# Side-chain replacements in a minibinder against an Anaerococcus conserved domain protein

The target was a conserved domain protein from Anaerococcus, and the sequence used may represent just one domain of it. The site combined several loops with neighboring helices and a little strand, presenting tyrosines, charged side chains and exposed backbone.

Target sequence: MYKEGYGNIPNKDKIIDYLEKAYENNPGKWIAKAWRMGQIAEKMAEDLELDSDIAFACASLARLSDGYEEGFKGNICAYEILRADSYFFPARISLTRSFPIKDINYCVNDLNISVKEKEFIDNFLYKYPYTAYDYLIQYLDFLVGREDLSLDRLNDLDHPHSKEISSKIYDLDDYFTKKLEKPIETYMPKTKRYKFPYRLFPKDK

Starting binder, 79 residues: GIQEDLANADELSYEQKVDLFERVNAAKDSMTFDELARAYKVLSRLVEKTWSKSIKFSDELYPLYVKIFESNPDFMDFI

A model of the two together, with the target as the first chain:
């Protein structure tokens, strides 16, 4: 689907193909979170006057990294996969989702990449402005659990800048909950098995 | 003009911001690299700052930002 300014956005069938391929490489419960993030983002986008197709694609593919590598190296893998198919905006989100604050030292996951890769990311954060989609995915990445919507995991964030990161995510929570004007629990889908990329329940890790 | 509005960008109304983006887009091929780099710095910041006031308006400015700057890979590679 072409979206003016955002380029080509994968439809749900293509997104399922990406997620199933990643799951075959690394089976895990991460895929349920990825799909749920997409469903929640789609519904929130309707109430936020954002594009539901862009929101779904960016949120569901935000966790594509979990199918490949641990840490930020996984984010780069996801970026390269999506970019190779010309899905440039979802690919961008794969990088920016880990930077609620635009500073290389504030990466929310393990920055397990080379010096050359760090220079690329530092330049990327400098060059590209964040959109509401960047902030929404950053927020949902902390909010969405497998079974609930909660920011309680911020209490356990093991990071030198955990206070500043948490403060930013709570600012996003204040902002989005005011705009949505609904309890956030109403956005939690009543998930059926056919709404996940897999027909069967996710297998044990 | 464009340069005065870039210097005072934070003071502009929403409509004046959209107009500024459109005027830069129209003039981009006649701007020097330094002029375009200054416009880039101001306009990219405006996209980021506008989202907190209006998601809808930020979503309208971002395609204009892309049209002006990201459609020019030579410029993006040099900044």
């Amino acid at each position: 689907m072409y979206k003016e300014g955002y380029g080509n956005i994968p439809n749900k069938d293509k997104i399922i193909d990406y997620l199933e391929k990643a799951y075959e490489n690394n089976p895990g419960k991460w895929i349920a979170k990825a799909w749920r993030m997409g469903q929640i983002a789609e519904k929130m986008a309707e109430d936020l006057e954002l594009d539901s197709d862009i929101a779904f694609a960016c949120a569901s593919l935000a966790r594509l990294s979990d199918g490949y590598e641990e840490g930020f190296k996984g984010n780069i893998c996801a970026y390269e996969i999506l970019r190779a198919d010309s899905y440039f905006f979802p690919a961008r989100i794969s990088l920016t989702r880990s930077f609620p604050i635009k500073d290389i030292n504030y990466c929310v996951n393990d920055l397990n990449i080379s010096v050359k890769e760090k220079e690329f990311i530092d330049n990327f954060l400098y060059k590209y402005p964040y959109t509401a989609y960047d902030y929404l995915i950053q927020y949902l990445d902390f909010l969405v659990g497998r079974e609930d919507l909660s920011l309680d995991r911020l209490n356990d964030l093991d990071h030198p800048h955990s206070k500043e990161i948490s403060s930013k995510i709570y600012d996003l929570d204040d902002y989005f909950t005011k705009k949505l004007e609904k309890p956030i629990e109403t956005y939690m889908p009543k998930t059926k098995r056919y709404k996940f990329p897999y027909r069967l329940f996710p297998k044990d890790k | 003009g464009i340069q005065e509005d870039l210097a005072n960008a934070d003071e502009l109304s929403y409509e004046q911001k959209v107009d500024l983006f459109e005027r830069v887009n129209a003039a981009k091929d006649s701007m020097t690299f330094d002029e375009l780099a200054r416009a880039y710095k101001v306009l990219s910041r405006l996209v980021e700052k506008t989202w907190s006031k209006s998601i809808k308006f930020s979503d309208e400015l971002y395609p204009l930002y892309v049209k002006i700057f990201e459609s020019n890979p030579d410029f993006m590679d040099f900044i």

The binder's third and fourth helices lay against the target stretch from Lys127 to Ala132. The fourth also reached target Glu4, Gly5 and Tyr6, while the fifth met target Lys127 and Tyr128. All structures and binding effects here were computed rather than measured, so read them as predictions. Each design was made from the best design so far and compared with it.

## Glutamate 48 to lysine

The predicted consequence of changing glutamate 48 to lysine was greatly weakened binding. Binder Glu48, on the third helix, had formed a salt bridge with target Lys102, rested against Pro129 and hydrogen bonded to the backbone of Tyr130. The variant could not be placed reliably. Lysine probably put like charges together, and it could not accept a backbone hydrogen bond. The starting design stayed in place.

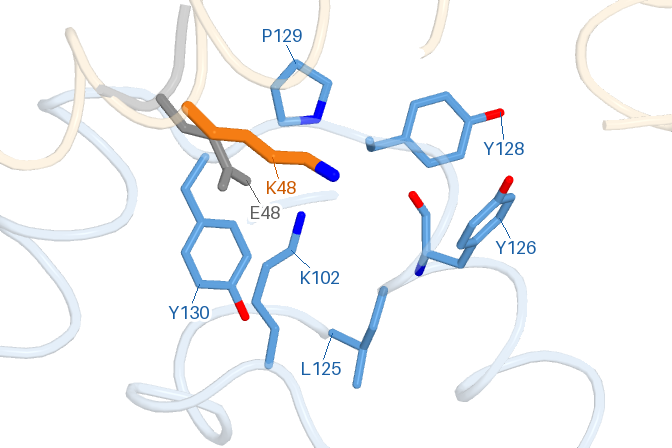
Glutamate 48 to lysine, overlaid on the earlier pose, with the old side chain gray, the new one orange and target residues including Lys102, Pro129 and Tyr130 blue. These views use one predicted model apiece and draw its polar contacts as dashes; the text goes by what most predictions agree on, which may be fewer bonds.

## Serine 44 to histidine and isoleucine 79 to valine

Our model estimated that changing serine 44 to histidine and isoleucine 79 to valine diminished binding. Binder Ser44, on the third helix, had only grazed target Pro129, and the terminal Ile79 had brushed target Asn123 and Lys127. No dependable pose emerged. Histidine may have crowded the target loop, but neither replacement was tested alone, and both were dropped.

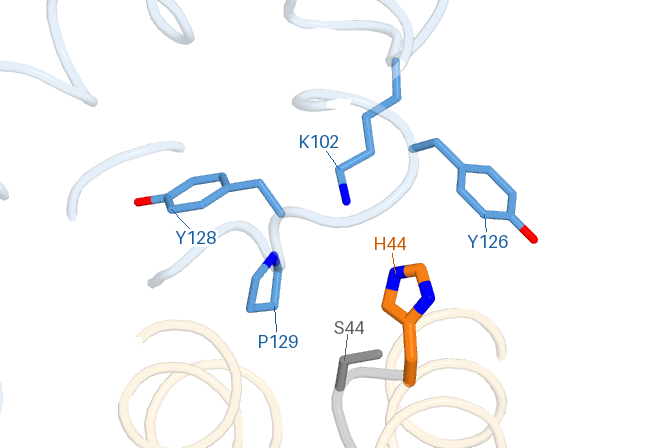
Serine 44 to histidine beside target Lys102, Tyr126, Tyr128 and Pro129.

## Glutamate 48 to methionine and tyrosine 65 to isoleucine

For glutamate 48 to methionine with tyrosine 65 to isoleucine, the computed verdict was a severely impaired binder. Its placement was uncertain. Methionine lacked the charge to pair with target Lys102. On the fourth helix, isoleucine lacked the hydroxyl and ring of binder Tyr65, which had bonded to the target's Lys127 backbone and covered Pro129. Either loss could have mattered, and neither replacement was kept.

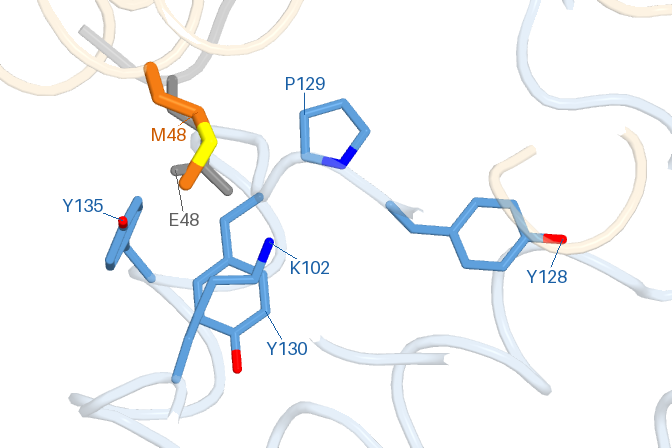
Glutamate 48 to methionine, overlaid on the earlier pose near target Lys102, Pro129 and Tyr130.

## Isoleucine 55 to leucine and proline 63 to arginine

With isoleucine 55 changed to leucine and proline 63 to arginine, binding was expected to be weaker than that of the best design so far. Both sat on the fourth helix, Ile55 among target Leu48, Leu50, Ala132 and Tyr175, and Pro63 against target Glu4 and Gly5. Leucine's different branching may have fitted that hydrophobic patch poorly, but without a trustworthy pose or separate variants, the cause stayed open. The pair was set aside.

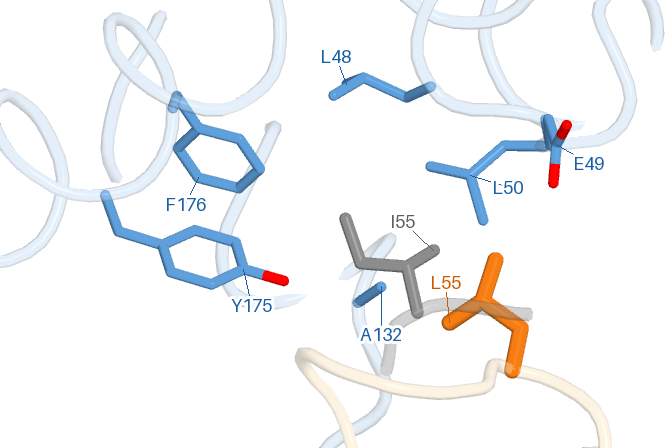
Isoleucine 55 to leucine, overlaid on the earlier pose among target Leu48, Leu50, Ala132 and Tyr175.

## Tryptophan 51 to isoleucine and tyrosine 65 to tryptophan

Changing tryptophan 51 to isoleucine and tyrosine 65 to tryptophan greatly strengthened predicted binding. On the third helix, binder Ile51 kept the contacts with target Tyr135 and Tyr175, including a hydrogen bond from its own backbone to the latter, and exchanged Leu172 for Thr131. Binder Trp65 gave up the bond to the target's Lys127 backbone and lay against both Tyr128 and Pro129.

Elsewhere, binder Asp59 gained contact with target Leu50 and binder Tyr62 with target Pro129, while binder Glu70 lost its salt bridge to target Arg92. A compact side chain at 51 and a broader ring at 65 plausibly let the helices seat better. Both replacements were carried forward.

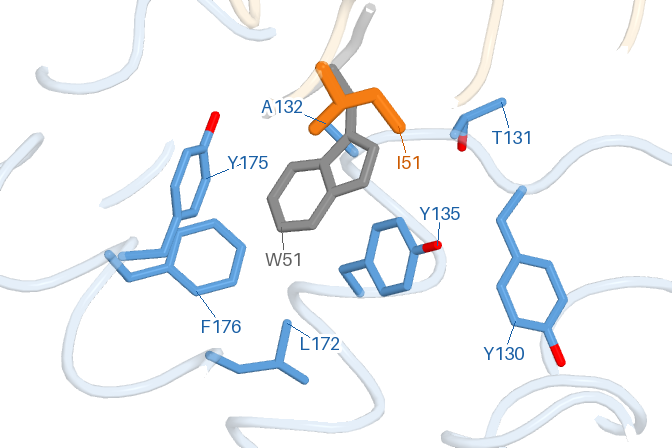
Tryptophan 51 to isoleucine near target Thr131, Tyr135, Leu172 and Tyr175.

## Glutamate 48 to leucine and methionine 76 to glutamine

Our model estimated that changing glutamate 48 to leucine and methionine 76 to glutamine sharply diminished binding. It found no convincing arrangement for the complex. Leucine could not reproduce the polar bonds to target Lys102 and Tyr130, and glutamine put a polar group where binder Met76, on the fifth helix, had leaned on target Tyr128. Their effects could not be separated, and both were discarded.

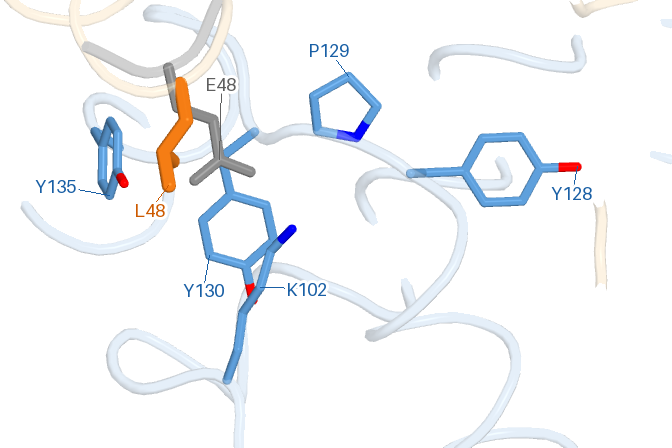
Glutamate 48 to leucine, overlaid on the earlier pose beside target Lys102, Pro129 and Tyr130.

## Tyrosine 40 to histidine and valine 47 to leucine

The predicted verdict on tyrosine 40 to histidine with valine 47 to leucine, both on the third helix, was an improved binder. His40 preserved the contact with target Lys127 and the hydrogen bond to its backbone, and added contact with Tyr126. Leu47 only skimmed target Pro129 and Tyr130, whereas valine had sat against Pro129, and binder Tyr62 also lost touch with that proline. The smaller ring at 40 may have fitted better, though the gain belonged to the pair. This became the best design so far.

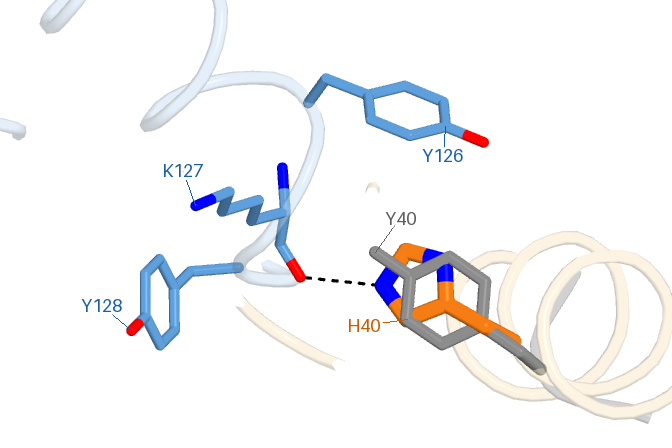
Tyrosine 40 to histidine beside target Tyr126, Lys127 and Tyr128.

## Histidine 40 to glutamine

For histidine 40 to glutamine, the expectation was weaker binding. Glutamine still bonded to the target's Lys127 backbone but lost the ring's packing against Tyr126 and Lys127. Other contacts shifted too: binder Asp74 and Phe78 gained some, while Ile51, Val66 and Met76 lost some. The hydrogen bond alone was apparently not all that this position offered, and histidine was retained.

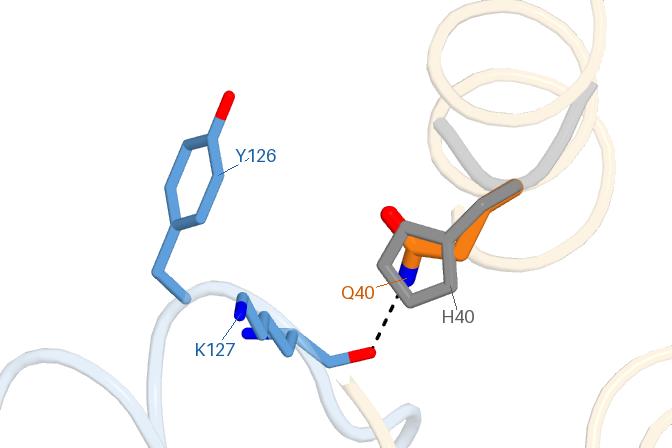
Histidine 40 to glutamine next to target Tyr126 and Lys127.

## Glutamate 48 to glycine

The modeled consequence of changing glutamate 48 to glycine was much weaker binding. Its contacts with target Lys102, Pro129 and Tyr130 gave way to a hydrogen bond from the glycine backbone to target Tyr135. Target Pro129 also lost binder Ser44 and regained binder Tyr62. This single replacement showed the value of glutamate most directly, although glycine may also have loosened the helix. Glu48 stayed.

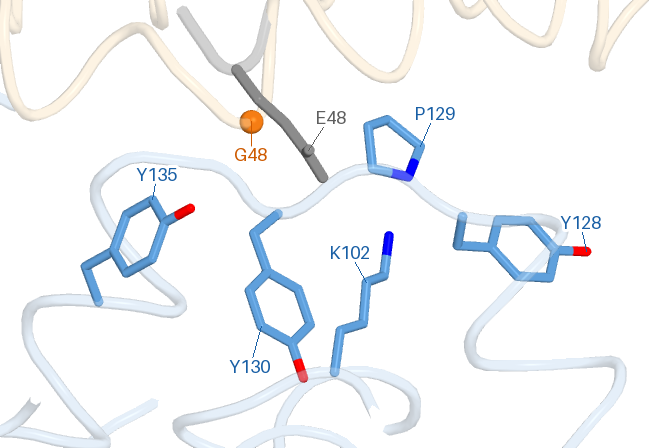
Glutamate 48 to glycine with target Lys102, Pro129, Tyr130 and Tyr135.

## Glutamate 48 to leucine and valine 66 to isoleucine

By our model's estimate, changing glutamate 48 to leucine and valine 66 to isoleucine greatly diminished binding. The binder adopted a different pose, with its Leu48 against target Thr131, Ala132, Tyr135 and Tyr175. Position 66, on the fourth helix, left target Gly5 and just reached Tyr126. The shift suggested that glutamate's polar bonds helped set the binder's position, though the second replacement may have contributed. Neither was kept.

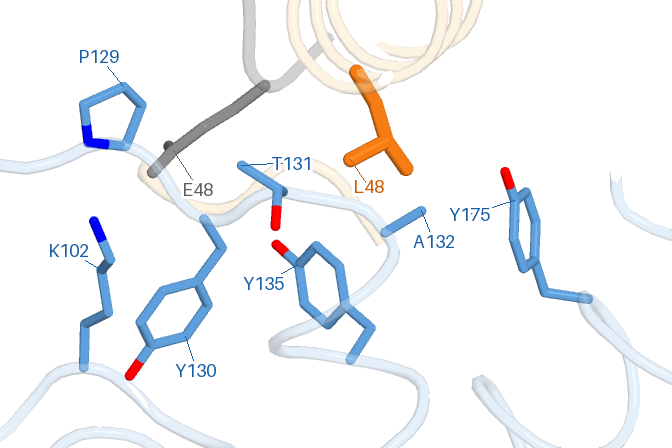
Glutamate 48 to leucine with target Lys102, Thr131, Ala132, Tyr135 and Tyr175.

## Tryptophan 65 to methionine

For tryptophan 65 to methionine, the computed verdict was an impaired binder. The indole had covered target Tyr128 and Pro129, whereas methionine made only glancing contact with the proline. A thin, flexible chain probably could not stand in for a broad aromatic face against those rings, so tryptophan remained.

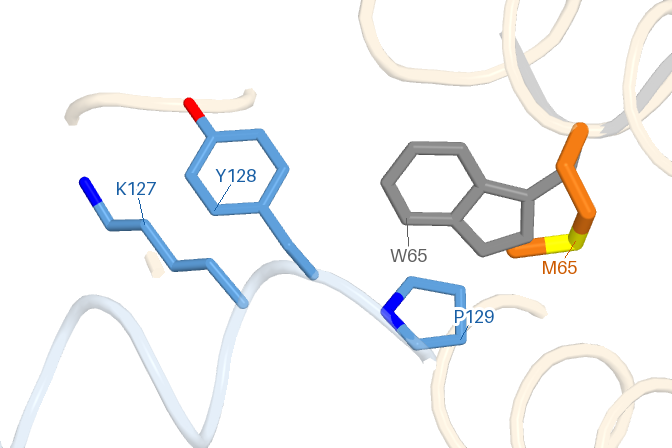
Tryptophan 65 to methionine beside target Lys127, Tyr128 and Pro129.

## Aspartate 59 to glutamine

With aspartate 59 changed to glutamine, binding was expected to be on par with the best design so far. This fourth-helix position kept its hydrogen bond to target Tyr6 and added contact with Leu50. Meanwhile, binder Tyr62 lost target Phe89, and binder Pro63 lost target Glu4. These changes may have offset each other or simply mattered little. Aspartate stayed.

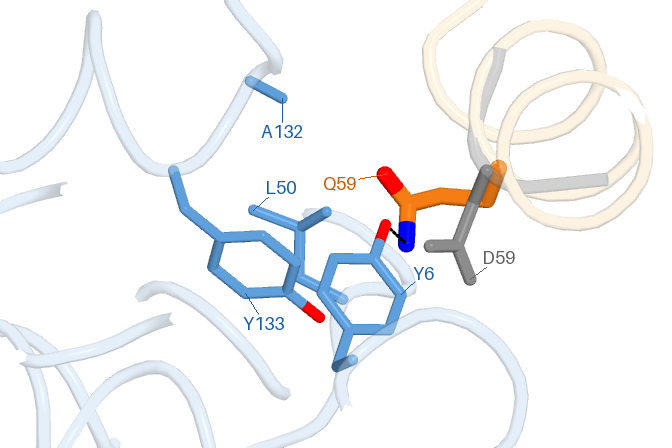
Aspartate 59 to glutamine near target Tyr6, Leu50, Ala132 and Tyr133.

## Isoleucine 79 to leucine

Changing isoleucine 79 to leucine preserved predicted binding. Both side chains rested against target Lys127, and the binder's last residue presumably had enough freedom to accommodate either branching pattern. The replacement was not carried forward.

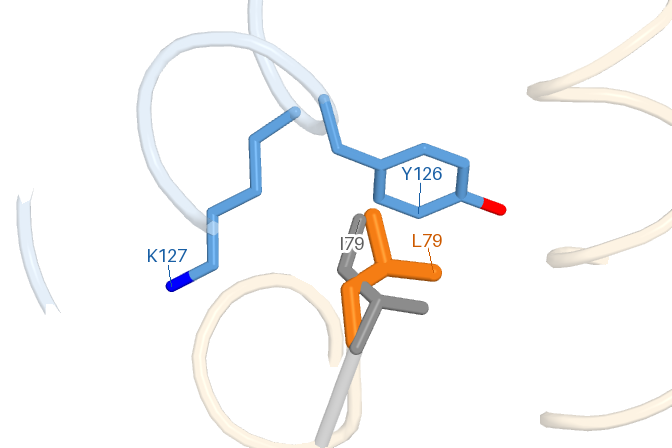
Isoleucine 79 to leucine beside target Tyr126 and Lys127.

## Aspartate 77 to tyrosine

Our model estimated that changing aspartate 77 to tyrosine diminished binding. Either residue at this fifth-helix position hardly reached target Lys127, so its own contacts did not explain the result. Neighboring binder Met76 lost its packing against that lysine, which suggested an indirect effect. Aspartate was retained.

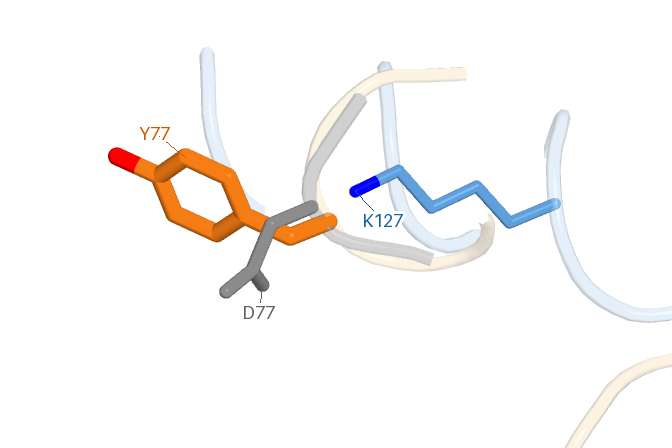
Aspartate 77 to tyrosine near target Lys127.

## Isoleucine 51 to tryptophan

The predicted verdict on returning isoleucine 51 to tryptophan was an impaired binder. Tryptophan reached target Leu172 and Tyr175 but gave up Thr131 and Ala132, while the Tyr135 contact and the backbone hydrogen bond persisted. Because binder Trp65 was unchanged, this design isolated a benefit from Ile51, probably a closer fit beside the target loop. Isoleucine stayed.

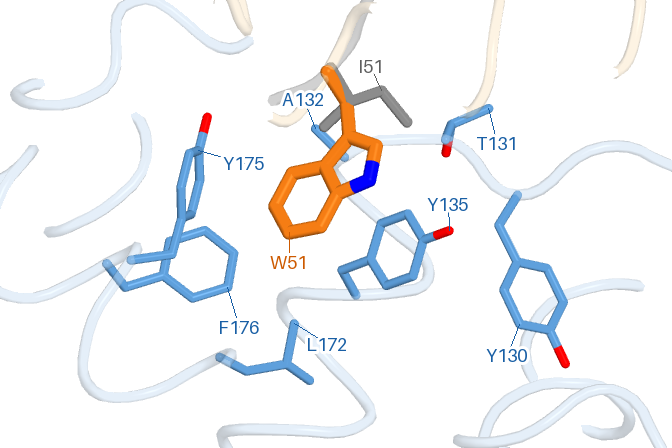
Isoleucine 51 to tryptophan among target Thr131, Ala132, Tyr135, Leu172 and Tyr175.

## Aspartate 59 to serine

For aspartate 59 to serine, expected binding was about level with the best design so far. Serine lost the hydrogen bond to target Tyr6 and only brushed Tyr6 and Leu50. Together with the glutamine result, this implied that the bond added little, perhaps because water could replace it. The design was not adopted.

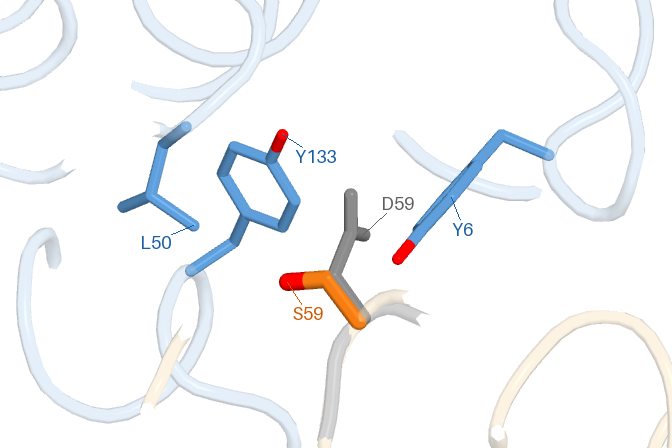
Aspartate 59 to serine near target Tyr6, Leu50 and Tyr133.

## Histidine 40 to valine and isoleucine 79 to glutamine

The computed consequence of changing histidine 40 to valine and isoleucine 79 to glutamine was far weaker binding. No reliable pose was obtained. Valine had neither a ring to lay against target Tyr126 nor a side-chain donor for the Lys127 backbone, and glutamine made the terminal contact with that lysine more polar. Either could have contributed, and both were dropped.

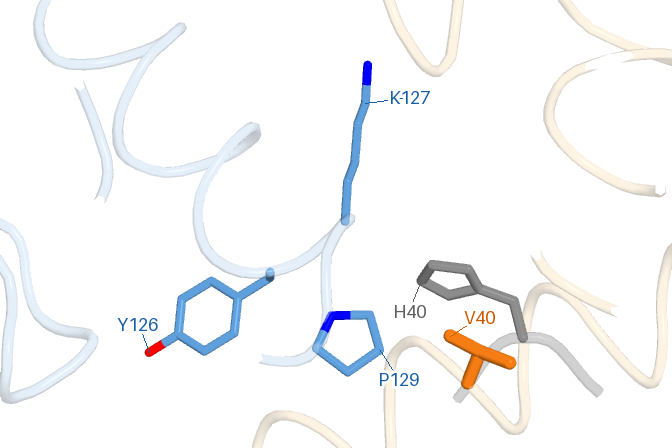
Histidine 40 to valine with target Tyr126, Lys127 and Pro129.

## Proline 63 to lysine

Our model estimated that changing proline 63 to lysine boosted binding. Lysine kept the contact with target Glu4 but lost Gly5, and binder Tyr62 lost target Phe89, so contacts alone did not explain the gain. Removing a proline may have steadied the fourth helix, and a positive charge may have suited Glu4, although no salt bridge appeared. Arginine should have offered similar advantages, so its earlier setback may have come from the accompanying replacement at 55. Lysine was carried forward.

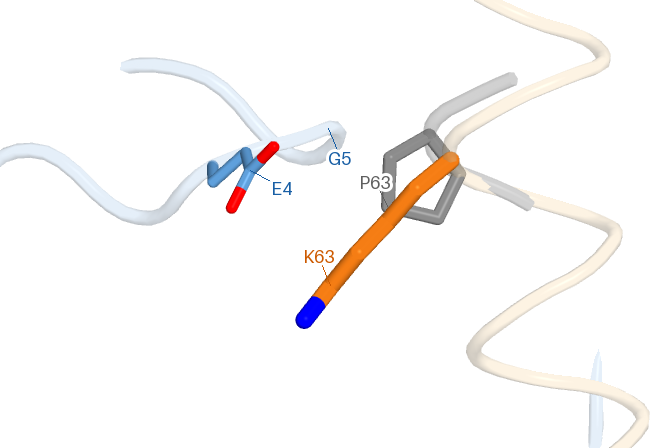
Proline 63 to lysine beside target Glu4 and Gly5.

## What this target wants from a binder

The best design overall combined tyrosine 40 to histidine, valine 47 to leucine, tryptophan 51 to isoleucine, proline 63 to lysine and tyrosine 65 to tryptophan. It was predicted to bind far better than the start, and its interface was modeled with confidence.

Final sequence: GIQEDLANADELSYEQKVDLFERVNAAKDSMTFDELARAHKVLSRLLEKTISKSIKFSDELYKLWVKIFESNPDFMDFI

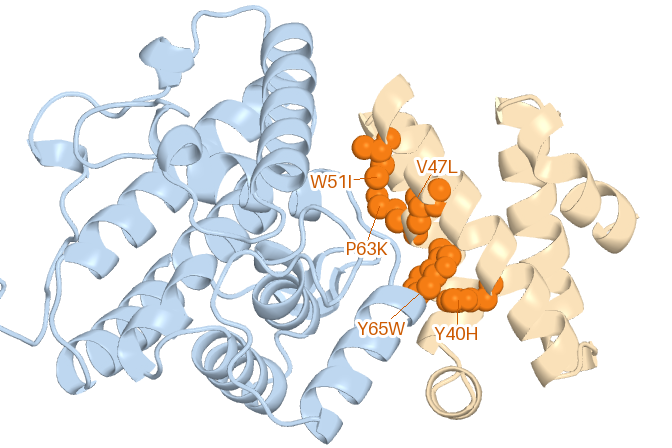
The whole final complex, with the target pale blue, the binder pale orange and side chains that differ from the start shown as orange spheres.

The predictions favored a binder that gripped the target from Tyr126 to Ala132 with both polar bonds and close packing. The clearest preference was for glutamate at binder position 48, pairing with target Lys102 and the Tyr130 backbone. Every design that replaced it fared far worse. Around it, they favored a hydrogen-bonding ring at 40, a compact branched hydrophobe at 51 and a broad aromatic at 65, with lysine preferred over proline at 63.

In the final model, binder Ile55 filled the patch around target Leu48 and Leu50, and binder Ser44 and Leu47 met target Pro129. Binder Tyr62 hydrogen bonded to target Arg92, binder Glu70 again formed a salt bridge with it, and binder Met76 lay against target Tyr128 and Lys127. None of these positions was varied alone, so their individual preferences remained less certain. Binder position 59 tolerated glutamine or serine, and 79 tolerated leucine.

The predictions argued against removing or reversing the charge at 48, trading the rings at 40 or 65 for flexible chains, and placing tryptophan at 51 or tyrosine at 77.